Mutating a minibinder against NADPH-dependent 7-cyano-7-deazaguanine reductase

The target was a bacterial NADPH-dependent 7-cyano-7-deazaguanine reductase: MKEQEFRALGRPMNAPSKELDTFPTPEHVTLVRFTSDELSAFCPVTHQPDFYKLDLEYVPNERCIESKSLKLYLWSFREEQCFGEALASTIAKDIVAAIDPHSVKVTLTQNIRGGLQLTAVAELHRKSA

The starting minibinder was: SWEFRLRIILWEDGELLDDSEVKNMRTYGNYVEYDAFEDGEYDARVRLFYDEDGNLVREEREN

In silico complex, binder last:
Amino acid sequence: MKEQEFRALGRPMNAPSKELDTFPTPEHVTLVRFTSDELSAFCPVTHQPDFYKLDLEYVPNERCIESKSLKLYLWSFREEQCFGEALASTIAKDIVAAIDPHSVKVTLTQNIRGGLQLTAVAELHRKSA
Amino acid sequence: SWEFRLRIILWEDGELLDDSEVKNMRTYGNYVEYDAFEDGEYDARVRLFYDEDGNLVREEREN
């Protein structure tokens, strides 16, 4: 019997979740970049999975996002329907809500199967005044 | 307060087709529609059409 497999009152240890865990920004970290080839959500038109290459950058303020929770957060979109344009914006706003960074940039590139290739870039920058 | 910017970049056969700042985005059954801006100035209303396999297959522009 493995103790970590008993989750009768909670969620599974590696389940998708929109919760983003955070930790204090280390003194020498001034830019964080995360990439993934595994982001997926359902296409509103076909109701089939679309796949994206993600490039996430943020300039941390007081807190950084814990990378395992970020992976589970991205995994949580697998059952949602949205166009990639909206997904980029949603992720950027969720990052801002979680860690209040100086800036965030989310770049999603839809995998090509033919025709046009789409890249959506969502940026949020803190205004100085 | 926060400045939000959304850009849409389109490539066709390895060539840049469009790179625009986007506002007023709306989605419909098989297309996405938005106002495209270049250097802060309105350029066109754009529609991006998806086929039955979910591929982005056509861009239409209206000035």
């Amino acid at each position: 019997m493995k103790e970590q497999e008993f989750r009768a009152l909670g969620r599974p240890m590696n389940a998708p979740s929109k919760e983003l865990d955070t930790f204090p920004t280390p003194e020498h970290v001034t830019l964080v970049r995360f990439t993934s080839d595994e982001l997926s959500a359902f296409c509103p038109v076909t109701h089939q999975p679309d796949f994206y290459k993600l490039d996430l950058e943020y300039v941390p303020n007081e807190r950084c996002i814990e990378s395992k929770s970020l992976k589970l957060y991205l995994w949580s979109f697998r059952e949602e329907q949205c166009f990639g344009e909206a997904l980029a914006s949603t992720i950027a706003k969720d990052i801002v809500a979680a860690i209040d960074p100086h800036s965030v940039k989310v770049t999603l590139t839809q995998n090509i199967r033919g025709g046009l290739q789409l890249t959506a870039v969502a940026e949020l920058h803190r205004k100085s005044a | 307060s926060w400045e939000f910017r959304l850009r849409i970049i389109l490539w066709e056969d390895g060539e840049l087709l469009d790179d625009s700042e986007v506002k007023n985005m709306r989605t419909y059954g098989n297309y996405v529609e938005y106002d495209a801006f270049e250097d802060g100035e309105y350029d066109a209303r754009v529609r991006l059409f998806y086929d039955e396999d979910g591929n982005l297959v056509r861009e239409e522009r209206e000035n």

All structures and mutation effects here came from computation, and none were measured in the lab.

The first mutant combined I8V, I9V and N55S, and it ranked lower than the starting design. On the binder's first strand, V8 still touched target L118 but no longer E85, while V9 kept its backbone hydrogen bond to target T119 but lost the packing there. On the fifth strand, S55 only grazed target R113, where N55 had packed. All three side chains were shorter, which probably loosened the fit.

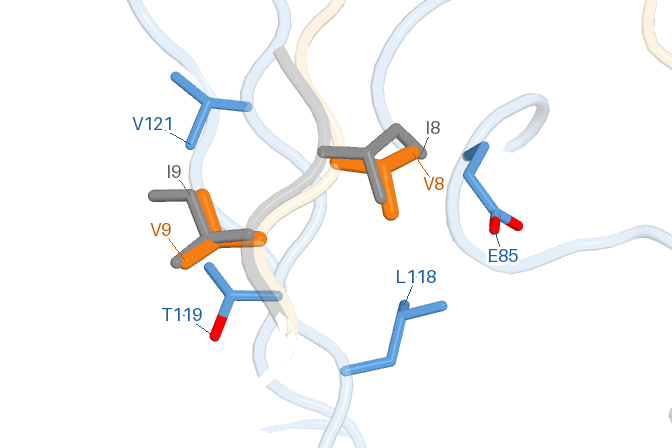
I8V and I9V are shown near target E85, L118, T119 and V121, with old side chains in gray, new ones in orange and target residues in blue. In every panel, a dashed line is a polar contact in that particular model; the text goes by what most predictions agree on, which may be fewer bonds.

E12W with R58W ranked far worse than the start. Binder E12, on the first strand, had rested against target L116, which R58 on the fifth strand had only brushed. Two tryptophans may have been too bulky there, but the mutant could not be placed reliably enough to check.

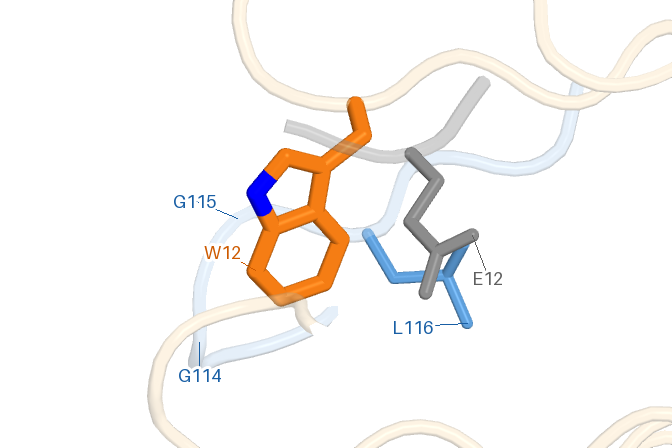
E12W is shown with target G114, G115 and L116.

Predicted binding was reduced by L48F and L56F, on the fourth and fifth strands. Binder L56 had made a backbone hydrogen bond to target L116 and packed against both L116 and L118, while L48 had skimmed target E85 and L118. Neither phenylalanine held a steady contact. Binder L10 picked up target L116, but other contacts went, including the hydrogen bond from binder Y50 to target E85. The larger rings may have shifted how the binder sat.

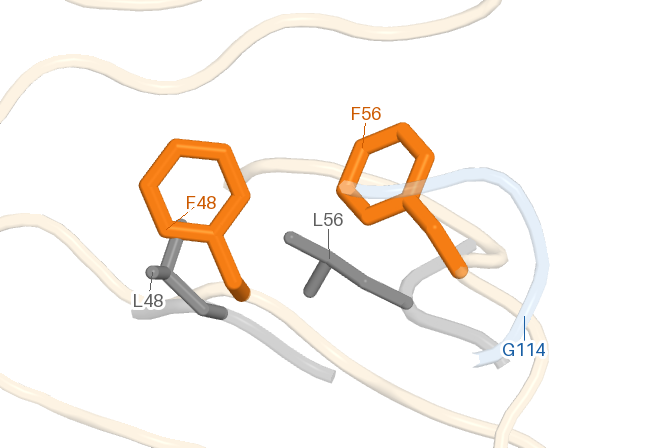
L56F and L48F are shown with target G114, with the old binder laid onto the new pose.

The combination of W2E, I8M and T27L was predicted to be highly damaging. On the first strand, W2 had nestled among target V96, P101, H102, L124, H125 and R126, and I8 had met target E85 and L118. Loop residue T27 had leaned on target F83. No dependable complex emerged. Replacing a well-packed ring with a charge was a plausible cause, though the mutations were not separated.

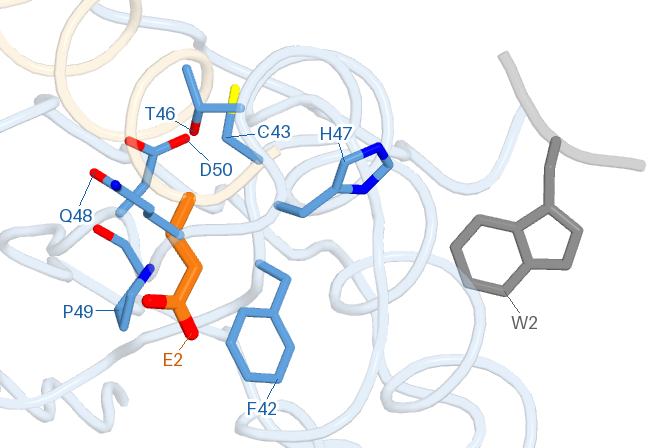
W2E is shown with target F42, C43, T46, H47 and Q48, with the mutant laid onto the earlier design's pose.

R5E plus L56E ranked worse than the starting design. Position 5 kept its first-strand backbone bond to target E123, but now put a negative charge beside that glutamate. Binder E56 still packed against target L116 and L118, yet lost its backbone bond and sat close to target E85. Repulsion between like charges at either site could have accounted for the drop.

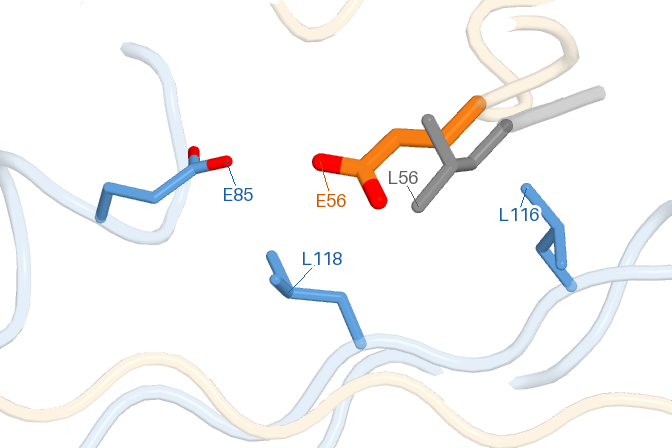
L56E is shown with target E85, L116 and L118.

A mutant carrying R5V and V32E ranked far lower. Binder R5 had paired with target E123 through the backbone, and V32 on the third strand had packed against target F83 and E85. The new binding mode was too uncertain to read, but a glutamate beside an aromatic ring and another acid seemed a poor match.

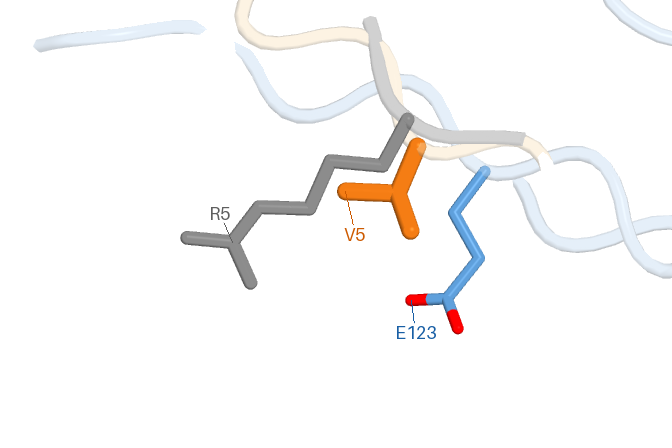
R5V is shown with target E123.

With E3K, F4W and L56I, predicted binding was sharply reduced. On the first strand, E3 had bonded to the backbone of target H125 and lain against K127, and F4 had packed against target S89 and L124. Binder L56 had covered target L116 and L118. The mutant found no convincing placement. A lysine facing a lysine, an oversized ring or a branched side chain at 56 could each have contributed.

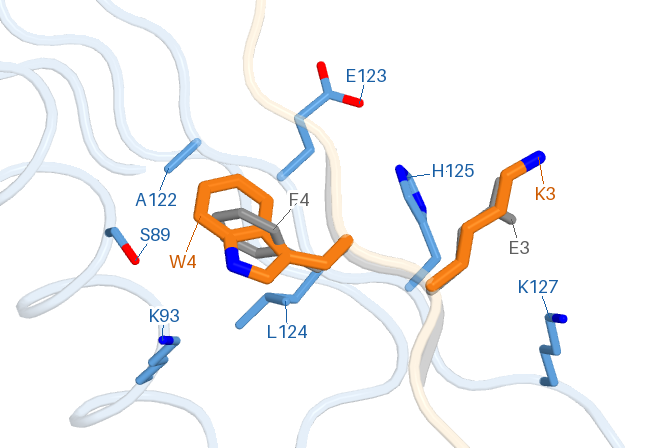
F4W and E3K are shown with target S89, K93, L124, H125 and K127.

S1Q, E3Q and F4E together ranked far worse than the start. The binder's N-terminus had been held by backbone bonds from S1 to target K127 and from E3 to target H125, with F4 packed alongside. The new contacts could not be trusted. Glutamine can make the same backbone bonds, so suspicion fell mainly on the charge introduced where a phenyl ring had met target L124.

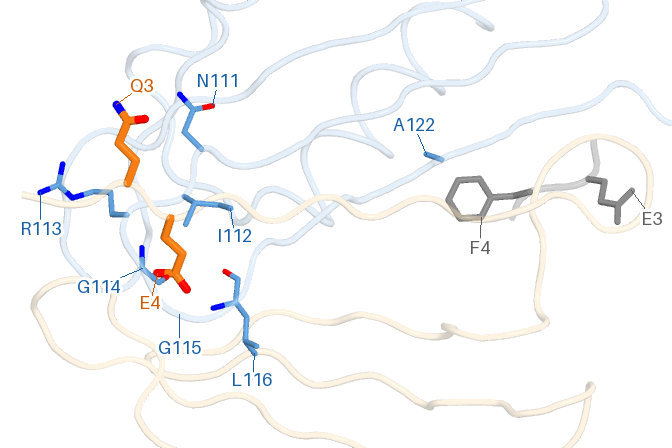
F4E and E3Q are shown with target N111 through L116 and A122, with the mutant laid onto the earlier design's pose.

W2Y with L48I left predicted binding essentially unchanged, so the starting design remained the current lead. Binder Y2 gave up packing with target P101 and H102, kept the rest, and added hydrogen bonds to target D100 and the P101 backbone. Binder I48 lost the leucine's faint contacts. Elsewhere, binder N55 gained target G114, while N30 let go of target V45 and Y50 lost its bond to target E85. Gains and losses may have cancelled.

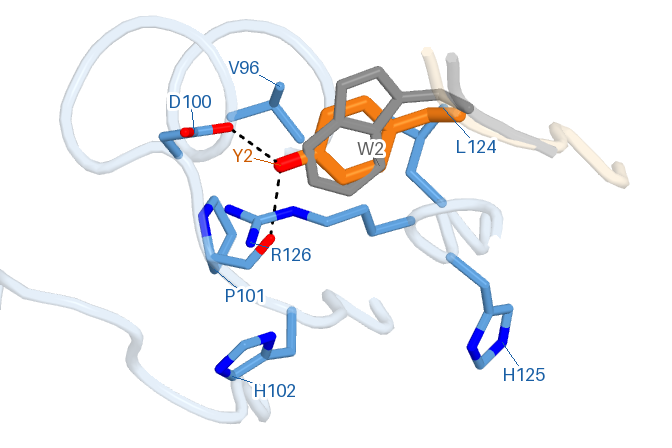
W2Y is shown with target V96, D100, P101, H102 and L124 through R126.

On its own, E3W was predicted to be severely damaging. The glutamate had paired with the backbone of target H125 and lain along K127, whereas the tryptophan mutant gave no reliable complex. The side chain therefore mattered here, perhaps because a flexible acid suited the neighbouring lysine better than a bulky ring did.

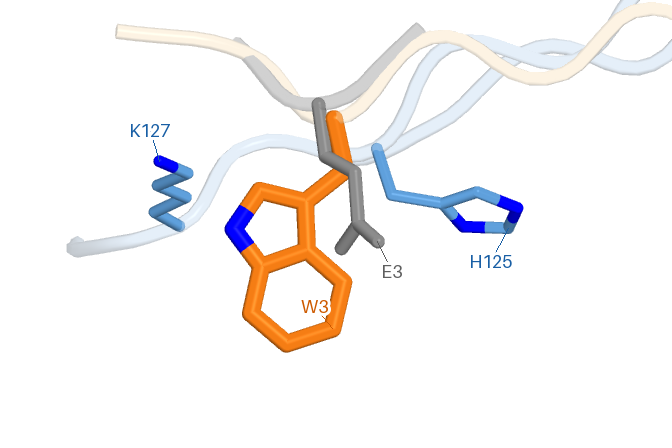
E3W is shown with target H125 and K127.

W2Y alone ranked higher than the start and became the current lead. The tyrosine kept all of the tryptophan's partners except target H102, and it hydrogen bonded to target D100 and the P101 backbone. Its hydroxyl apparently satisfied polar groups while the ring preserved the packing, outweighing a lost contact between binder L56 and target L118. By comparison, L48I had probably offset this benefit in the earlier double mutant.

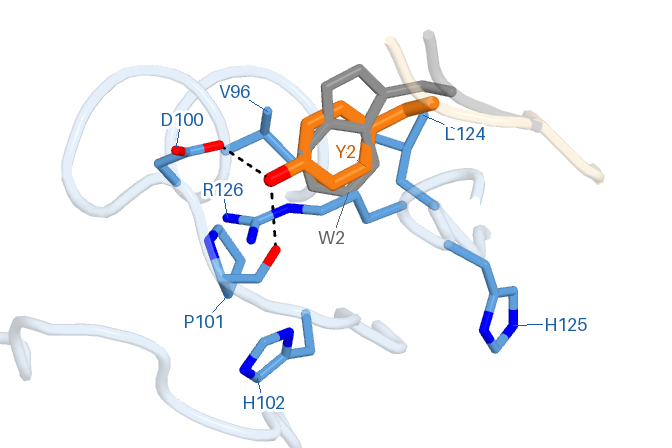
W2Y is shown among target V96, D100, P101, H102, L124, H125 and R126.

Adding W11R and D53E improved predicted binding, and both joined Y2 in the current lead. Position 11, on the first strand, made the same backbone bond to target Q117 as before, and loop position 53 kept its backbone hydrogen bond to target R113. The contacts did not explain the gain, and neither mutation could be credited separately.

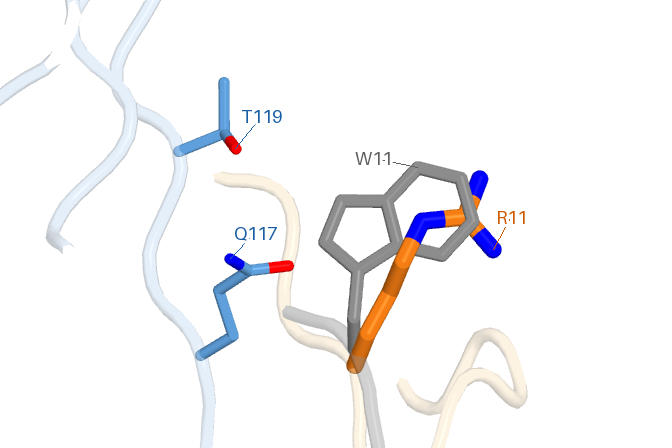
W11R is shown with target Q117 and T119.

S1D, T27I and Y31G ranked far lower than the current lead. Binder D1 kept the backbone bond to target K127. In the loop, however, I27 lost the threonine's packing against target F83, and G31 lost the tyrosine's light touch on it. Binder D13 gained a backbone bond to target G115, but E12, M25 and V32 parted from target L116, A86 and E85, respectively. That pattern suggested a loosening around target F83.

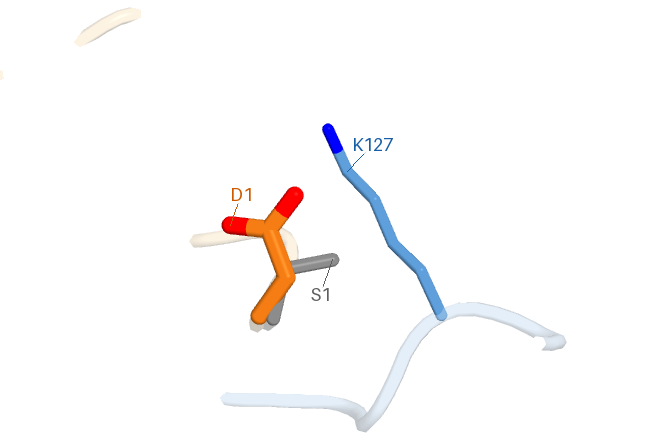
S1D is shown with target K127.

Pairing S1D with N55D reduced predicted binding. The backbone bond from position 1 to target K127 again survived. Binder N55 had only grazed target R113 and G114 in the current lead, whereas D55 packed against both and formed a salt bridge with R113. Meanwhile binder Y50 lost its hydrogen bond to target E85, so the new charge pair may have come at a cost nearby.

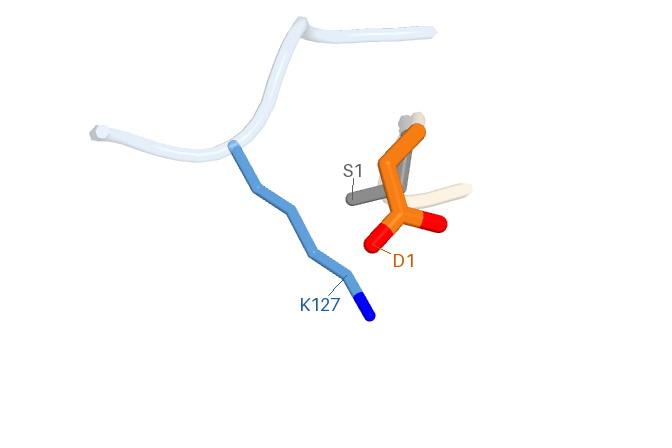
S1D is shown beside target K127.

The T27D and E59F mutant ranked worse. Binder D27 still lay against target F83, and F59 on the fifth strand made no more of target L116 than the glutamate had. Binder L56 regained target L118, but I8 lost target A120, V32 lost target E85, and E53 lost its bond to target R113. An acid was perhaps a poor partner for the F83 ring, and the new phenylalanine added little in return.

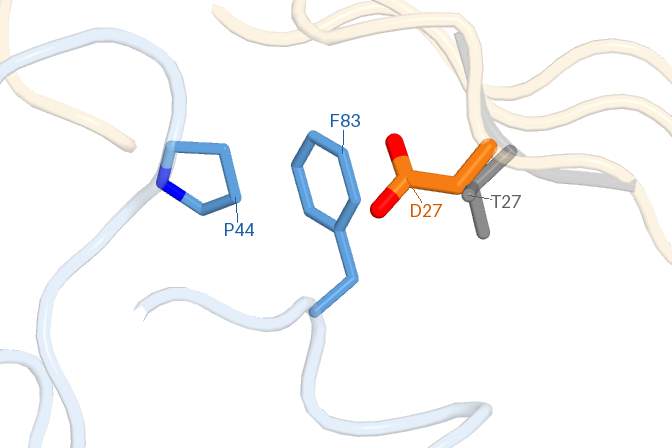
T27D is shown with target P44 and F83.

Y31G by itself was predicted to be damaging. The tyrosine had only skimmed target F83, and the glycine made similarly faint contact with target V45 and F83. That offered little explanation, although glycine may have made the loop more flexible.

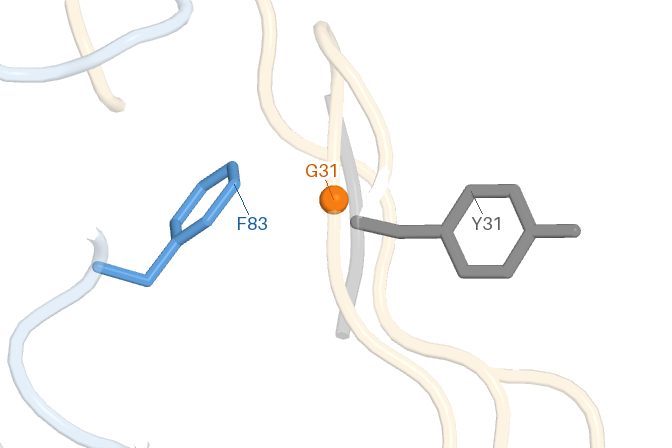
Y31G is shown with target F83.

The single mutation N55D ranked lower than the current lead. The aspartate again turned a glancing contact with target R113 into a salt bridge, and binder L56 regained target L118. However, hydrogen bonds were lost from binder Y50, E53 and L56 to target E85, R113 and L116, respectively. The salt bridge seemed not to repay the disturbance around it.

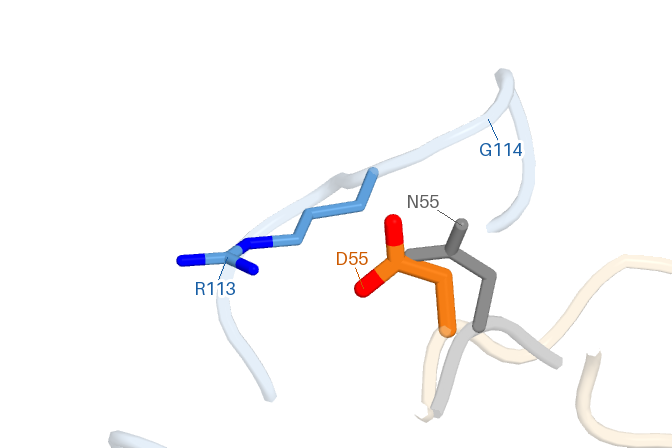
N55D is shown with target R113 and G114.

T27I, Y31G and D51V together were predicted to be advantageous, and this mutant became the current lead. Binder I27 packed against target F83, as the threonine had, while G31 only brushed it. On the fourth strand, D51 had grazed target V45 and T46, and V51 grazed only T46. Binder F4 gained target A122, L10 gained target L116, and D13 formed a backbone bond to target G115. In exchange, I8 lost target L118 and A120, and E12 lost target L116.

Y31G had ranked lower alone, and far lower with T27I and S1D, so context evidently mattered. D51V may have helped the nonpolar isoleucine settle against target F83, but it was never tested alone.

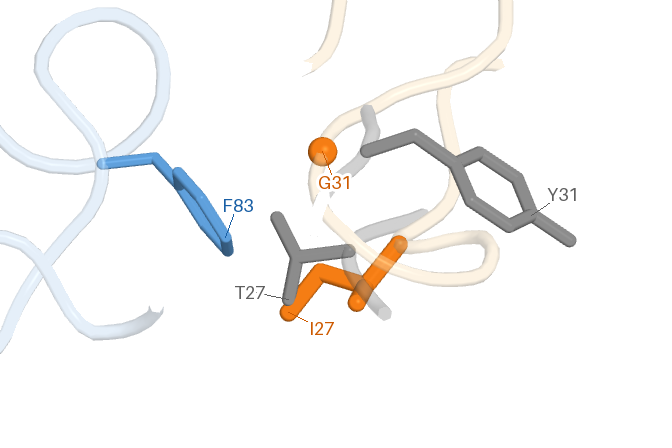
T27I and Y31G are shown with target F83.

I8W, I9H and Y50E greatly reduced predicted binding. In the current lead, I8 had packed against target E85, and I9 had paired with and packed against target T119. Binder Y50, on the fourth strand, had by then settled among target C43, V45, F83 and R113, hydrogen bonding to Q110 instead of E85. The mutant could not be docked with confidence. Losing that ring was a plausible cause, as was crowding along the first strand.

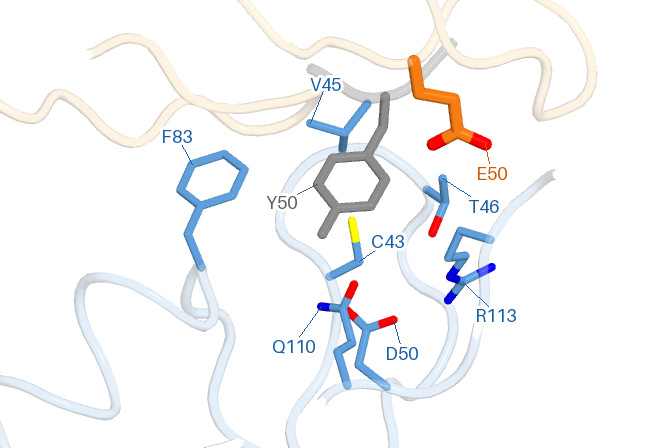
Y50E is shown with target C43, V45, F83, Q110 and R113, with the mutant laid onto the earlier design's pose.

The best design overall carried W2Y, W11R, T27I, Y31G, D51V and D53E. It ranked far better than the start, and its interface was predicted with confidence.

Its sequence was: SYEFRLRIILREDGELLDDSEVKNMRIYGNGVEYDAFEDGEYDARVRLFYVEEGNLVREEREN

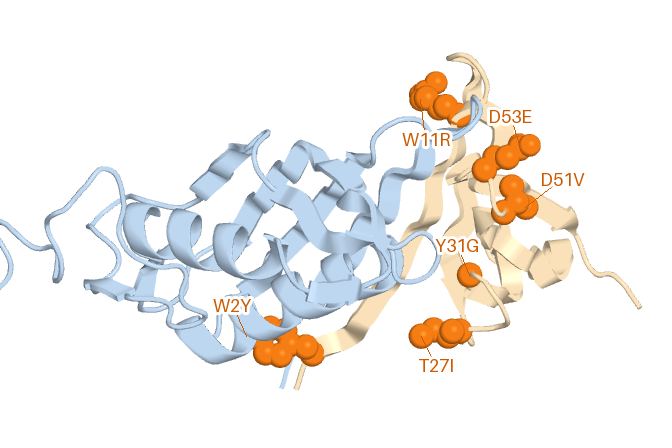
The whole final complex is shown with the target in pale blue, the binder in pale orange and the side chains that differ from the start as orange spheres.

Against this target, the predictions favored a binder whose first strand paired with the target's own strand, with backbone bonds from the odd-numbered binder positions 1 to 13 running along target K127 to G115. Between those bonds they favored tyrosine at 2, which both packed and hydrogen bonded near target D100 and P101, followed by nonpolar F4, L6, I8 and L10. Glutamate was best kept at 3, beside target K127. A second patch centred on target F83 and E85 and was served by binder M25, I27, V32 and the aromatic Y50, while leucine at 56 covered target L116. Binder R11 and E53 were favored as a pair, and I27, G31 and V51 only as a set.

The predictions disfavored tryptophan at 3, aspartate at 55 despite its salt bridge, and glycine at 31 on its own. With less certainty, since these mutations came in groups, they also disfavored acids at binder packing positions 2, 4, 27, 32, 50 and 56, an acid facing target E123, shorter side chains at 8 and 9, and larger aromatics at 4, 8, 12, 48 and 56.